The target is the protein component of ribonuclease P, the enzyme that trims precursor tRNAs, from Geothermobacter hydrogeniphilus. The site joins its N-terminal loop to a helical surface with both charged and hydrophobic side chains.

Target sequence: MTESLVGRRGQTFPAAHRLKNRQDFLQCKKMGRKVHTSHFLIFIEQHQRPGPSRLGLTVSRKVGNAVVRNRVKRLVREFFRTRYHQLAANCSYSVIAKRNAGEIEFEDLCCQLQVILKQ

Starting nanobody: QVQLQESGGGLVQAGGSLRLSCAASGRTSGILEMGWFRQAPGTEREFVAAINVFTLATYYADSVKGRFTISIDKAKNTVYLQMNSLKPEDTAVYYCAALALLRSGRTKIYWGQGTQVTVSS

This is the structural model for those sequences.
Amino acid sequence: MTESLVGRRGQTFPAAHRLKNRQDFLQCKKMGRKVHTSHFLIFIEQHQRPGPSRLGLTVSRKVGNAVVRNRVKRLVREFFRTRYHQLAANCSYSVIAKRNAGEIEFEDLCCQLQVILKQ
Amino acid sequence: QVQLQESGGGLVQAGGSLRLSCAASGRTSGILEMGWFRQAPGTEREFVAAINVFTLATYYADSVKGRFTISIDKAKNTVYLQMNSLKPEDTAVYYCAALALLRSGRTKIYWGQGTQVTVSS
């Protein structure tokens, strides 16, 4: 859940733009190209069929306890809340937090995730 | 943990201009958005303008669009509100606001003390 001064509380990354099931995550990992950053591993799968960009987020228990994992999830979701339109259509993105991501600051996260956005 | 200090308010004649400033101090690295709200006596505080610190996207209330411009100097952690073509209806206390990301990952809105803007006929 993300707040904004503009007053659209709870404005979130739309459901149509989310990877939701295990098969979609596994396919993206198998078929997608890989991008490494300091704190994230990202798989990007180009689809032949038309469709919106889709993004999935994995923050496993190796990252930390529930409080730490939820923090990382909130930071990644905040980054994409205002930027998901810059993801390429017809692509799936699987963003996986690395073990060391629990301590990440938002500014550094933005620099790292910027690389998957269209320029 | 975030302190906001407004300045630049005052008395101005209708049609005139003022520039408000808001300097942020303390834990500024967590600030996601900065903006301005205003409150006239007997009314609720209303949104005026906001800027996303990272994307620099700007947002305005319909009542000020085209007359007010929000901008930011990130090096100084300072947001500005350039107010042009002022009307008596713009008379209010103007509050700086910052949406900050806490260490928990939750957000909180911090407020300044406010600066009075009075637009006379």
């Amino acid at each position: 859940m993300t707040e904004s001064l503009v007053g659209r509380r709870g404005q979130t990354f739309p459901a149509a733009h989310r990877l939701k099931n295990r098969q979609d995550f596994l396919q993206c990992k198998k078929m997608g190209r890989k991008v490494h950053t300091s704190h994230f591993l990202i798989f990007i799968e180009q689809h032949q069929r038309p469709g919106p960009s889709r993004l999935g987020l994995t923050v496993s228990r190796k990252v930390g306890n529930a409080v730490v994992r939820n923090r990382v999830k909130r930071l990644v979701r905040e980054f994409f809340r205002t930027r998901y339109h810059q993801l390429a259509a017809n692509c799936s993105y699987s963003v996986i937090a690395k073990r060391n991501a629990g301590e990440i600051e938002f500014e550094d996260l933005c620099c790292q995730l910027q690389v998957i956005l269209k320029q | 943990q975030v302190q906001l200090q407004e300045s630049g308010g005052g008395l101005v004649q209708a049609g005139g201009s003022l520039r408000l400033s808001c300097a942020a101090s303390g834990r500024t690295s967590g600030i996601l958005e900065m903006g301005w709200f205003r409150q006239a006596p007997g009314t609720e505080r209303e949104f005026v303008a906001a800027i996303n610190v990272f994307t620099l996207a700007t947002y305005y209330a319909d009542s000020v669009k085209g007359r007010f411009t929000i901008s930011i100097d990130k090096a100084k952690n300072t947001v500005y509100l350039q107010m042009n073509s002022l009307k008596p209806e713009d008379t209010a206390v103007y509050y700086c606001a910052a949406l900050a990301l806490l260490r928990s990952g939750r957000t909180k809105i911090y407020w300044g003390q406010g600066t009075q803007v009075t637009v006379s006929s």

All structures and binding effects here are computed, and none is measured. Numbering is sequential along each chain, with no antibody scheme. Each mutant is made from the best nanobody so far, the incumbent, and compared with it.

## Mutant 1

Do E to Q at position 33 and A to L at position 50 compromise predicted binding?

Result: Yes, and no reliable pose emerges. In the incumbent, E33 hydrogen-bonds to target S4 and the L5 backbone and forms a salt bridge with R81, while A50 rests against target L5. Glutamine lacks the charge and leucine may crowd L5, so either could be responsible.

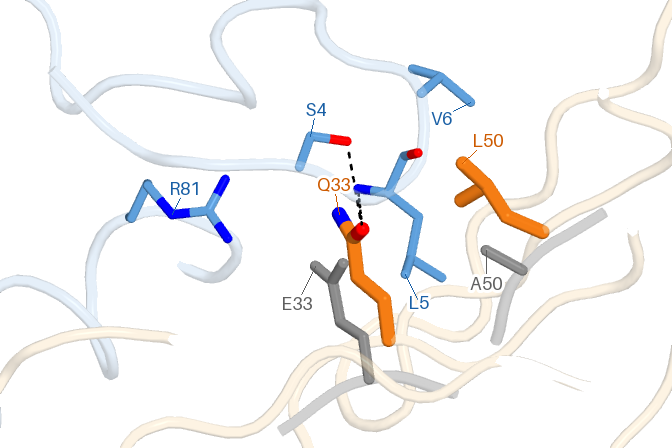
Mutations at 33 and 50 near target S4, L5, V6 and R81, with old side chains gray, new ones orange and target residues blue. Here and below, any dashes link polar atoms that lie close in one sampled model; the text counts only contacts that most of the models share.

## Mutant 2

How does a mutant with E to Y at position 33 and G to L at position 35 compare in predicted binding?

Result: It falls behind, with its placement uncertain. Tyrosine also gives up the charge that pairs with target R81. G35 only grazes target L5, but may leave room that leucine would block.

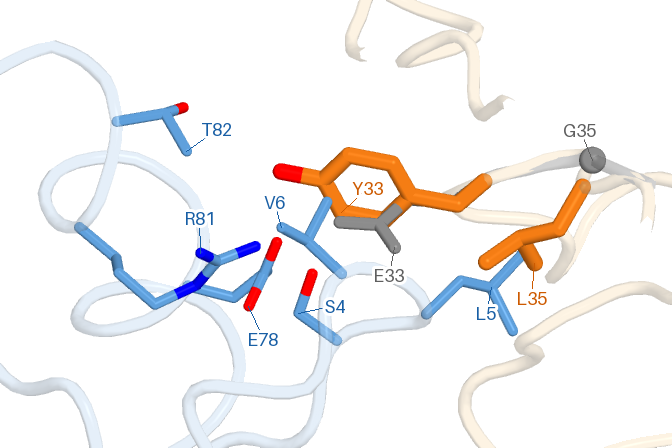
Mutations at 33 and 35, overlaid on the earlier pose, near target S4, L5, V6, E78, R81 and T82.

## Mutant 3

Do L to G at position 56 and S to N at position 104 improve or worsen modelled binding?

Result: They worsen it, leaving no dependable pose. L56 has no lasting target contact, and S104 bonds to target R74 through its backbone, which asparagine also has. The contacts do not explain this loss.

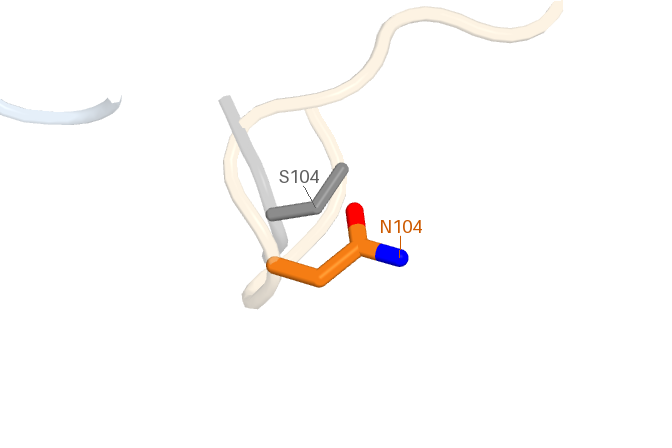
S to N at position 104, with no target residue near enough to draw.

## Mutant 4

Is predicted binding harmed by M to A at position 34, T to I at position 58 and L to M at position 101?

Result: No, it strengthens, and this mutant becomes the incumbent. M101 keeps leucine's packing against target L75 and F106 and adds E78, perhaps because its longer, flexible chain fits better. Position 34 still just brushes target L5, and 58 makes no regular contact, but the credit belongs to the trio.

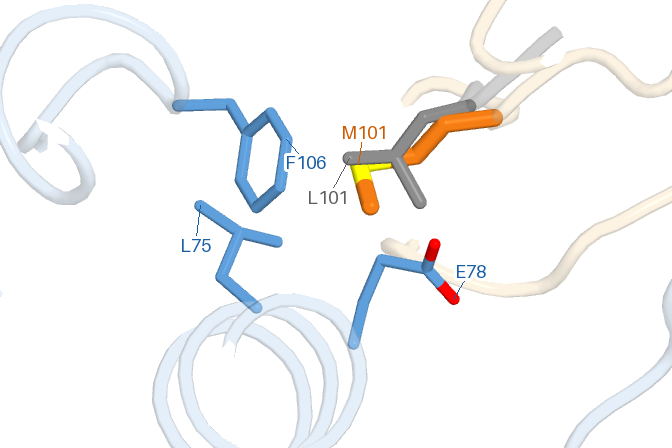
L to M at position 101, with target L75, E78 and F106.

## Mutant 5

Where do G to R at position 35, Y to K at position 59 and L to I at position 99 leave predicted binding?

Result: Far behind, without a trustworthy pose. Y59 lies against target V6, L99 against E3 and L5, and G35 beside L5. Two new charges and a shifted branch may each disturb this largely hydrophobic fit.

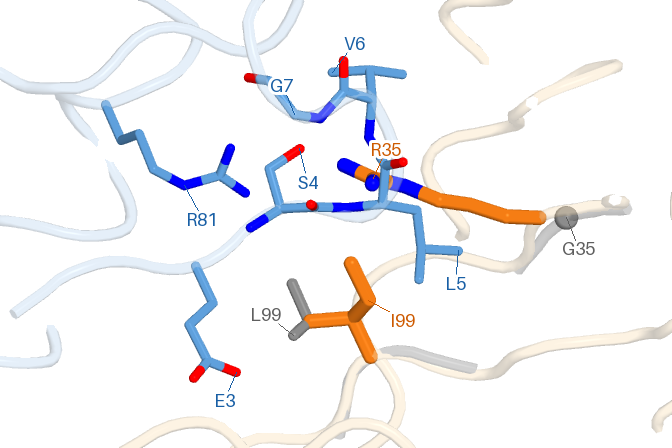
Mutations at 99 and 35, overlaid on the earlier pose, near target E3, S4, L5, V6, G7 and R81.

## Mutant 6

Do A to S at position 57 and T to K at position 107 help or hurt computed binding?

Result: They help, and both are carried forward. T107 hardly reaches target E3. K107 packs against it, hydrogen-bonds to its backbone and forms salt bridges with target E3 and E78, which plausibly outweighs having positive R81 nearby. Position 57 makes no consistent contact before or after.

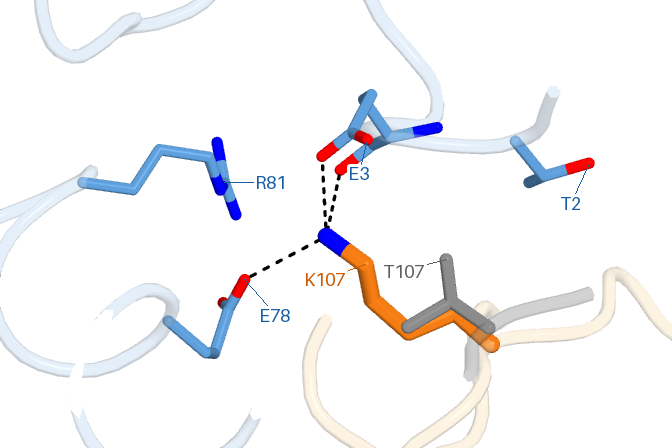
T to K at position 107, with target T2, E3, E78 and R81.

## Mutant 7

Do K to F at position 107 and I to T at position 109 weaken predicted binding?

Result: Yes, severely, and the pose becomes uncertain. Phenylalanine cannot replace lysine's salt bridges, and threonine offers less hydrophobic surface where I109 meets target T2 and L5. Both may contribute.

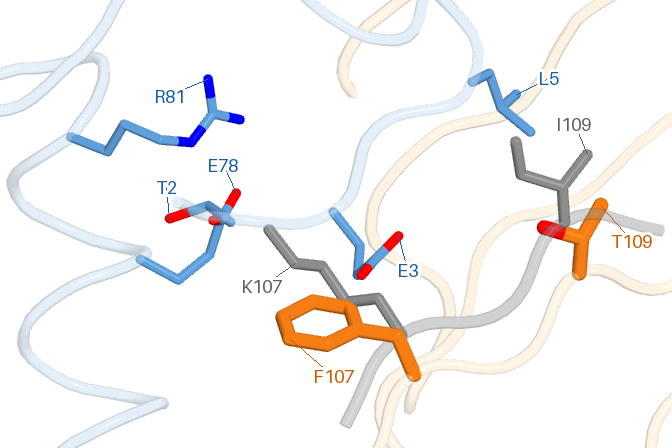
Mutations at 107 and 109, with target T2, E3, L5, E78 and R81.

## Mutant 8

With E to Q at position 33, A to F at position 50 and F to L at position 54, how does modelled binding stack up?

Result: Far below the incumbent's, with no convincing pose. The charge facing target R81 disappears again, a bulky ring replaces alanine beside L5, and the ring touching target F106 is lost. These effects cannot be separated.

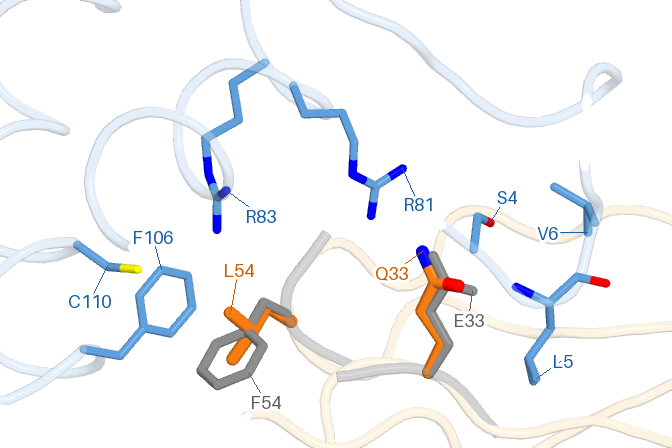
Mutations at 33 and 54, overlaid on the earlier pose, near target S4, L5, V6, R81, R83, F106 and C110.

## Mutant 9

Is predicted binding better or worse with L to I at position 32 and L to R at position 99?

Result: Much worse. I32 keeps leucine's contacts with target E78 and F106. R99 still touches target L5, adds packing on E3 and S4, bonds to the E3 backbone and pairs with E78, but lies near positive R81. Meanwhile, the nanobody's K107 loses its own bond to the E3 backbone, suggesting that the two positive side chains compete.

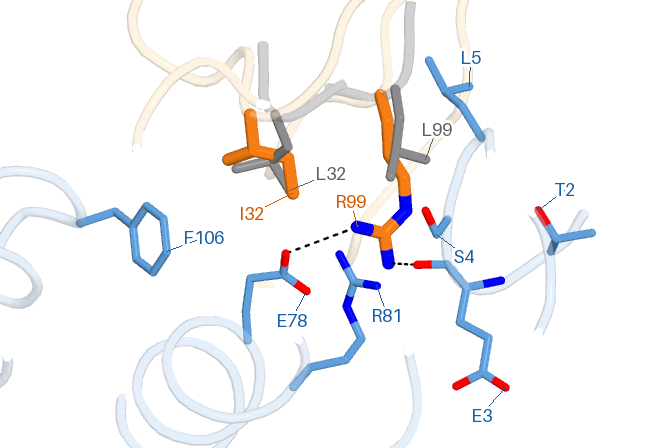
Mutations at 99 and 32, with target T2, E3, S4, L5, E78, R81 and F106.

## Mutant 10

Does computed binding suffer with A to M at position 34 and K to T at position 107?

Result: It does. Both restore starting residues. Position 34 skims target L5 either way, while T107 loses the hydrogen bond and both salt bridges, making it the likelier cause.

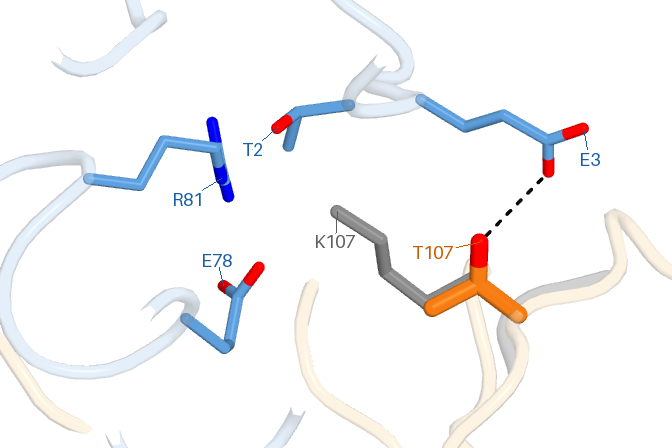
K to T at position 107, with target T2, E3, E78 and R81.

## Mutant 11

How does K to D at position 107 fare against the incumbent in predicted binding?

Result: It trails badly, and no clear pose is found. This single mutation shows that the position matters. Aspartate probably repels target E3 and E78, which lysine attracts.

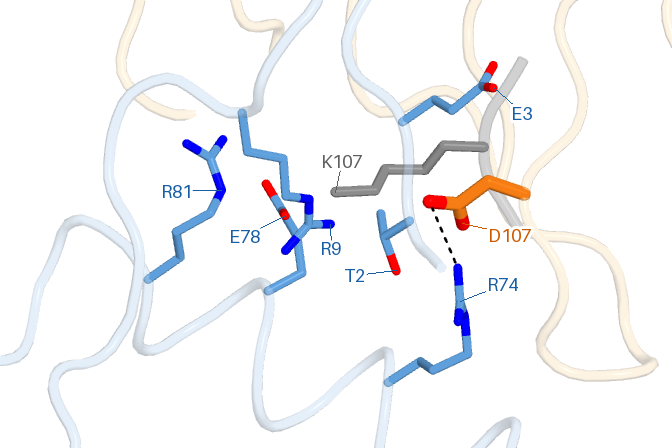
K to D at position 107, with target T2, E3, R9, R74, E78 and R81.

## Mutant 12

Do L to K at position 32, Y to L at position 59 and I to L at position 109 raise or lower expected binding?

Result: They lower it sharply, leaving the placement in doubt. Three packing contacts change together: L32 with target E78 and F106, Y59 with V6, and I109 with T2 and L5. The added charge, lost ring or altered shape could each matter.

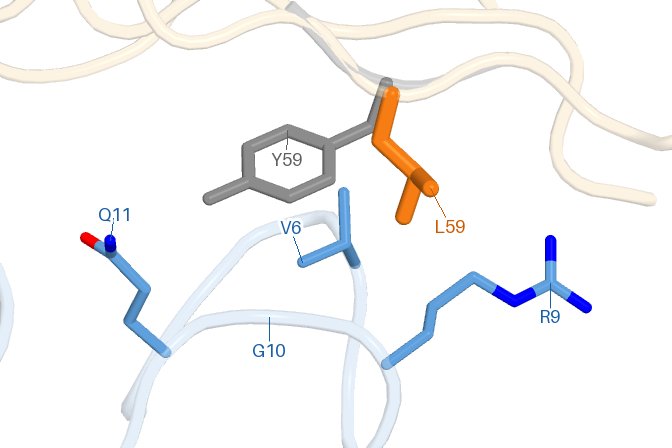
Y to L at position 59, overlaid on the earlier pose, near target V6, R9, G10 and Q11.

## Mutant 13

Do G to S at position 30 and Y to W at position 59 compromise modelled binding?

Result: No, they strengthen it, and both join the incumbent. W59 packs against target V6 as tyrosine does, and its broader ring may cover it better. Position 30 has no persistent contact either way, though an indirect contribution is possible.

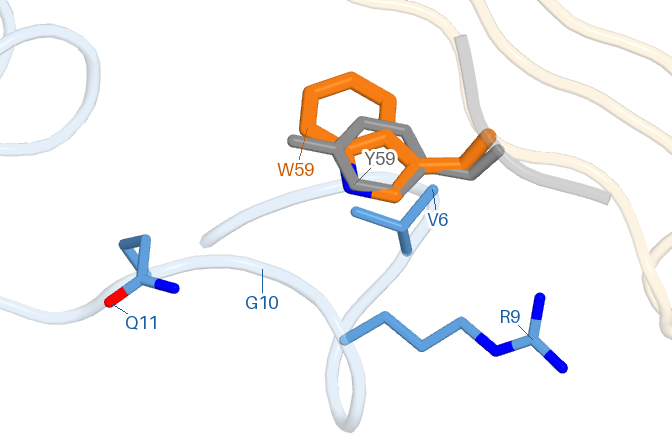
Y to W at position 59, with target V6, R9, G10 and Q11.

## Mutant 14

How does predicted binding compare after A to T at position 34 and R to S at position 103?

Result: It is roughly level, so the incumbent stays. Position 34 remains at the fringe of target L5. Position 103 keeps its bond to target R71, which uses the nanobody's backbone and apparently does not need arginine.

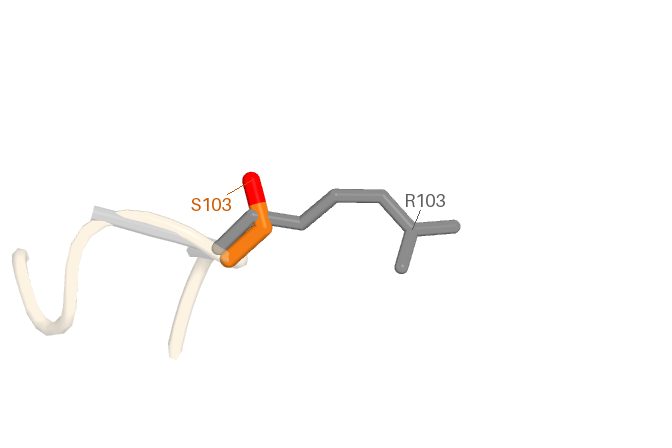
R to S at position 103, with no target residue near enough to draw.

## Mutant 15

Does T to G at position 55 improve or worsen computed binding?

Result: It improves it, and the mutation is kept. Threonine's contact with target R83 disappears, but the nanobody's S29 gains a hydrogen bond to target E107, and its N52 gains one to the T82 backbone. Its F54 leaves target F106 and E107 for T82. Glycine's flexibility may let CDR2 settle differently.

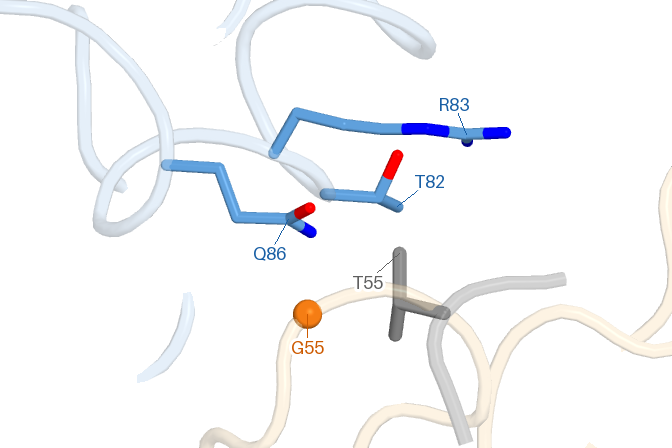
T to G at position 55, with target T82, R83 and Q86.

## Mutant 16

Does S to Y at position 57 impair predicted binding?

Result: Yes, greatly. Serine scarcely touches target H85, whereas tyrosine packs against it and bonds to its backbone. However, the nanobody's S29 and N52 lose their bonds to target E107 and T82, so the large ring may displace the loops.

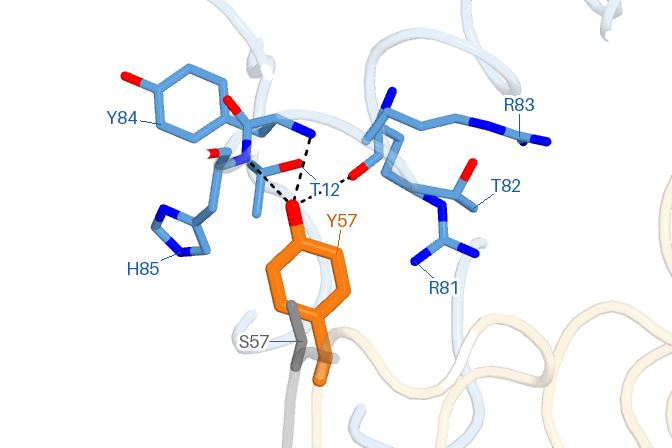
S to Y at position 57, with target T12, R81, T82, R83, Y84 and H85.

## What the target favors

The best design is mutant 15, carrying S30, A34, G55, S57, I58, W59, M101 and K107. It is predicted to bind far better than the start, with a confidently modelled interface.

Final nanobody: QVQLQESGGGLVQAGGSLRLSCAASGRTSSILEAGWFRQAPGTEREFVAAINVFGLSIWYADSVKGRFTISIDKAKNTVYLQMNSLKPEDTAVYYCAALAMLRSGRKKIYWGQGTQVTVSS

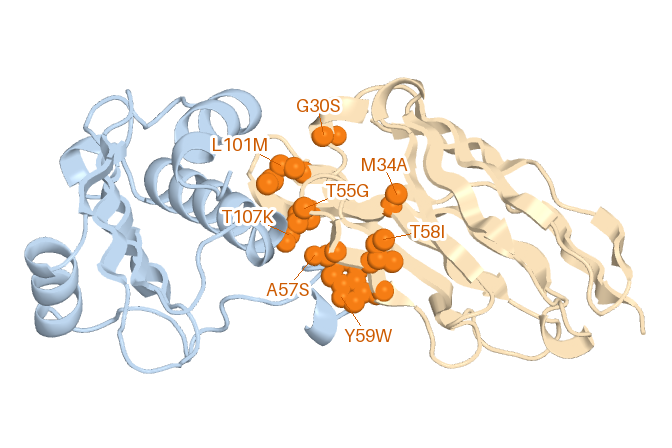
The final complex, with the target pale blue, the nanobody pale orange and changed side chains as orange spheres.

The predictions favor a hydrophobic cradle for the target's N-terminal loop: nanobody A50, A97, L99 and I109 around L5, and aromatic F47 and W59 against V6. Nanobody L32 and M101 extend the packing over target E78 and F106. Charges work best when matched, with E33 facing target R81 and K107 reaching E3 and E78. Glycine at 55 and a small residue at 57 suit the CDR2 arrangement beside target T82, while positions 103 and 104 hold target R71 and R74 through their backbones.

The predictions argue most directly against an acid at 107 and a large ring at 57. Combined mutations also caution against losing the acid at 33, enlarging 35 or 50, removing the ring at 59, or adding a positive charge at 99. A new contact is favored only when it does not cost more elsewhere.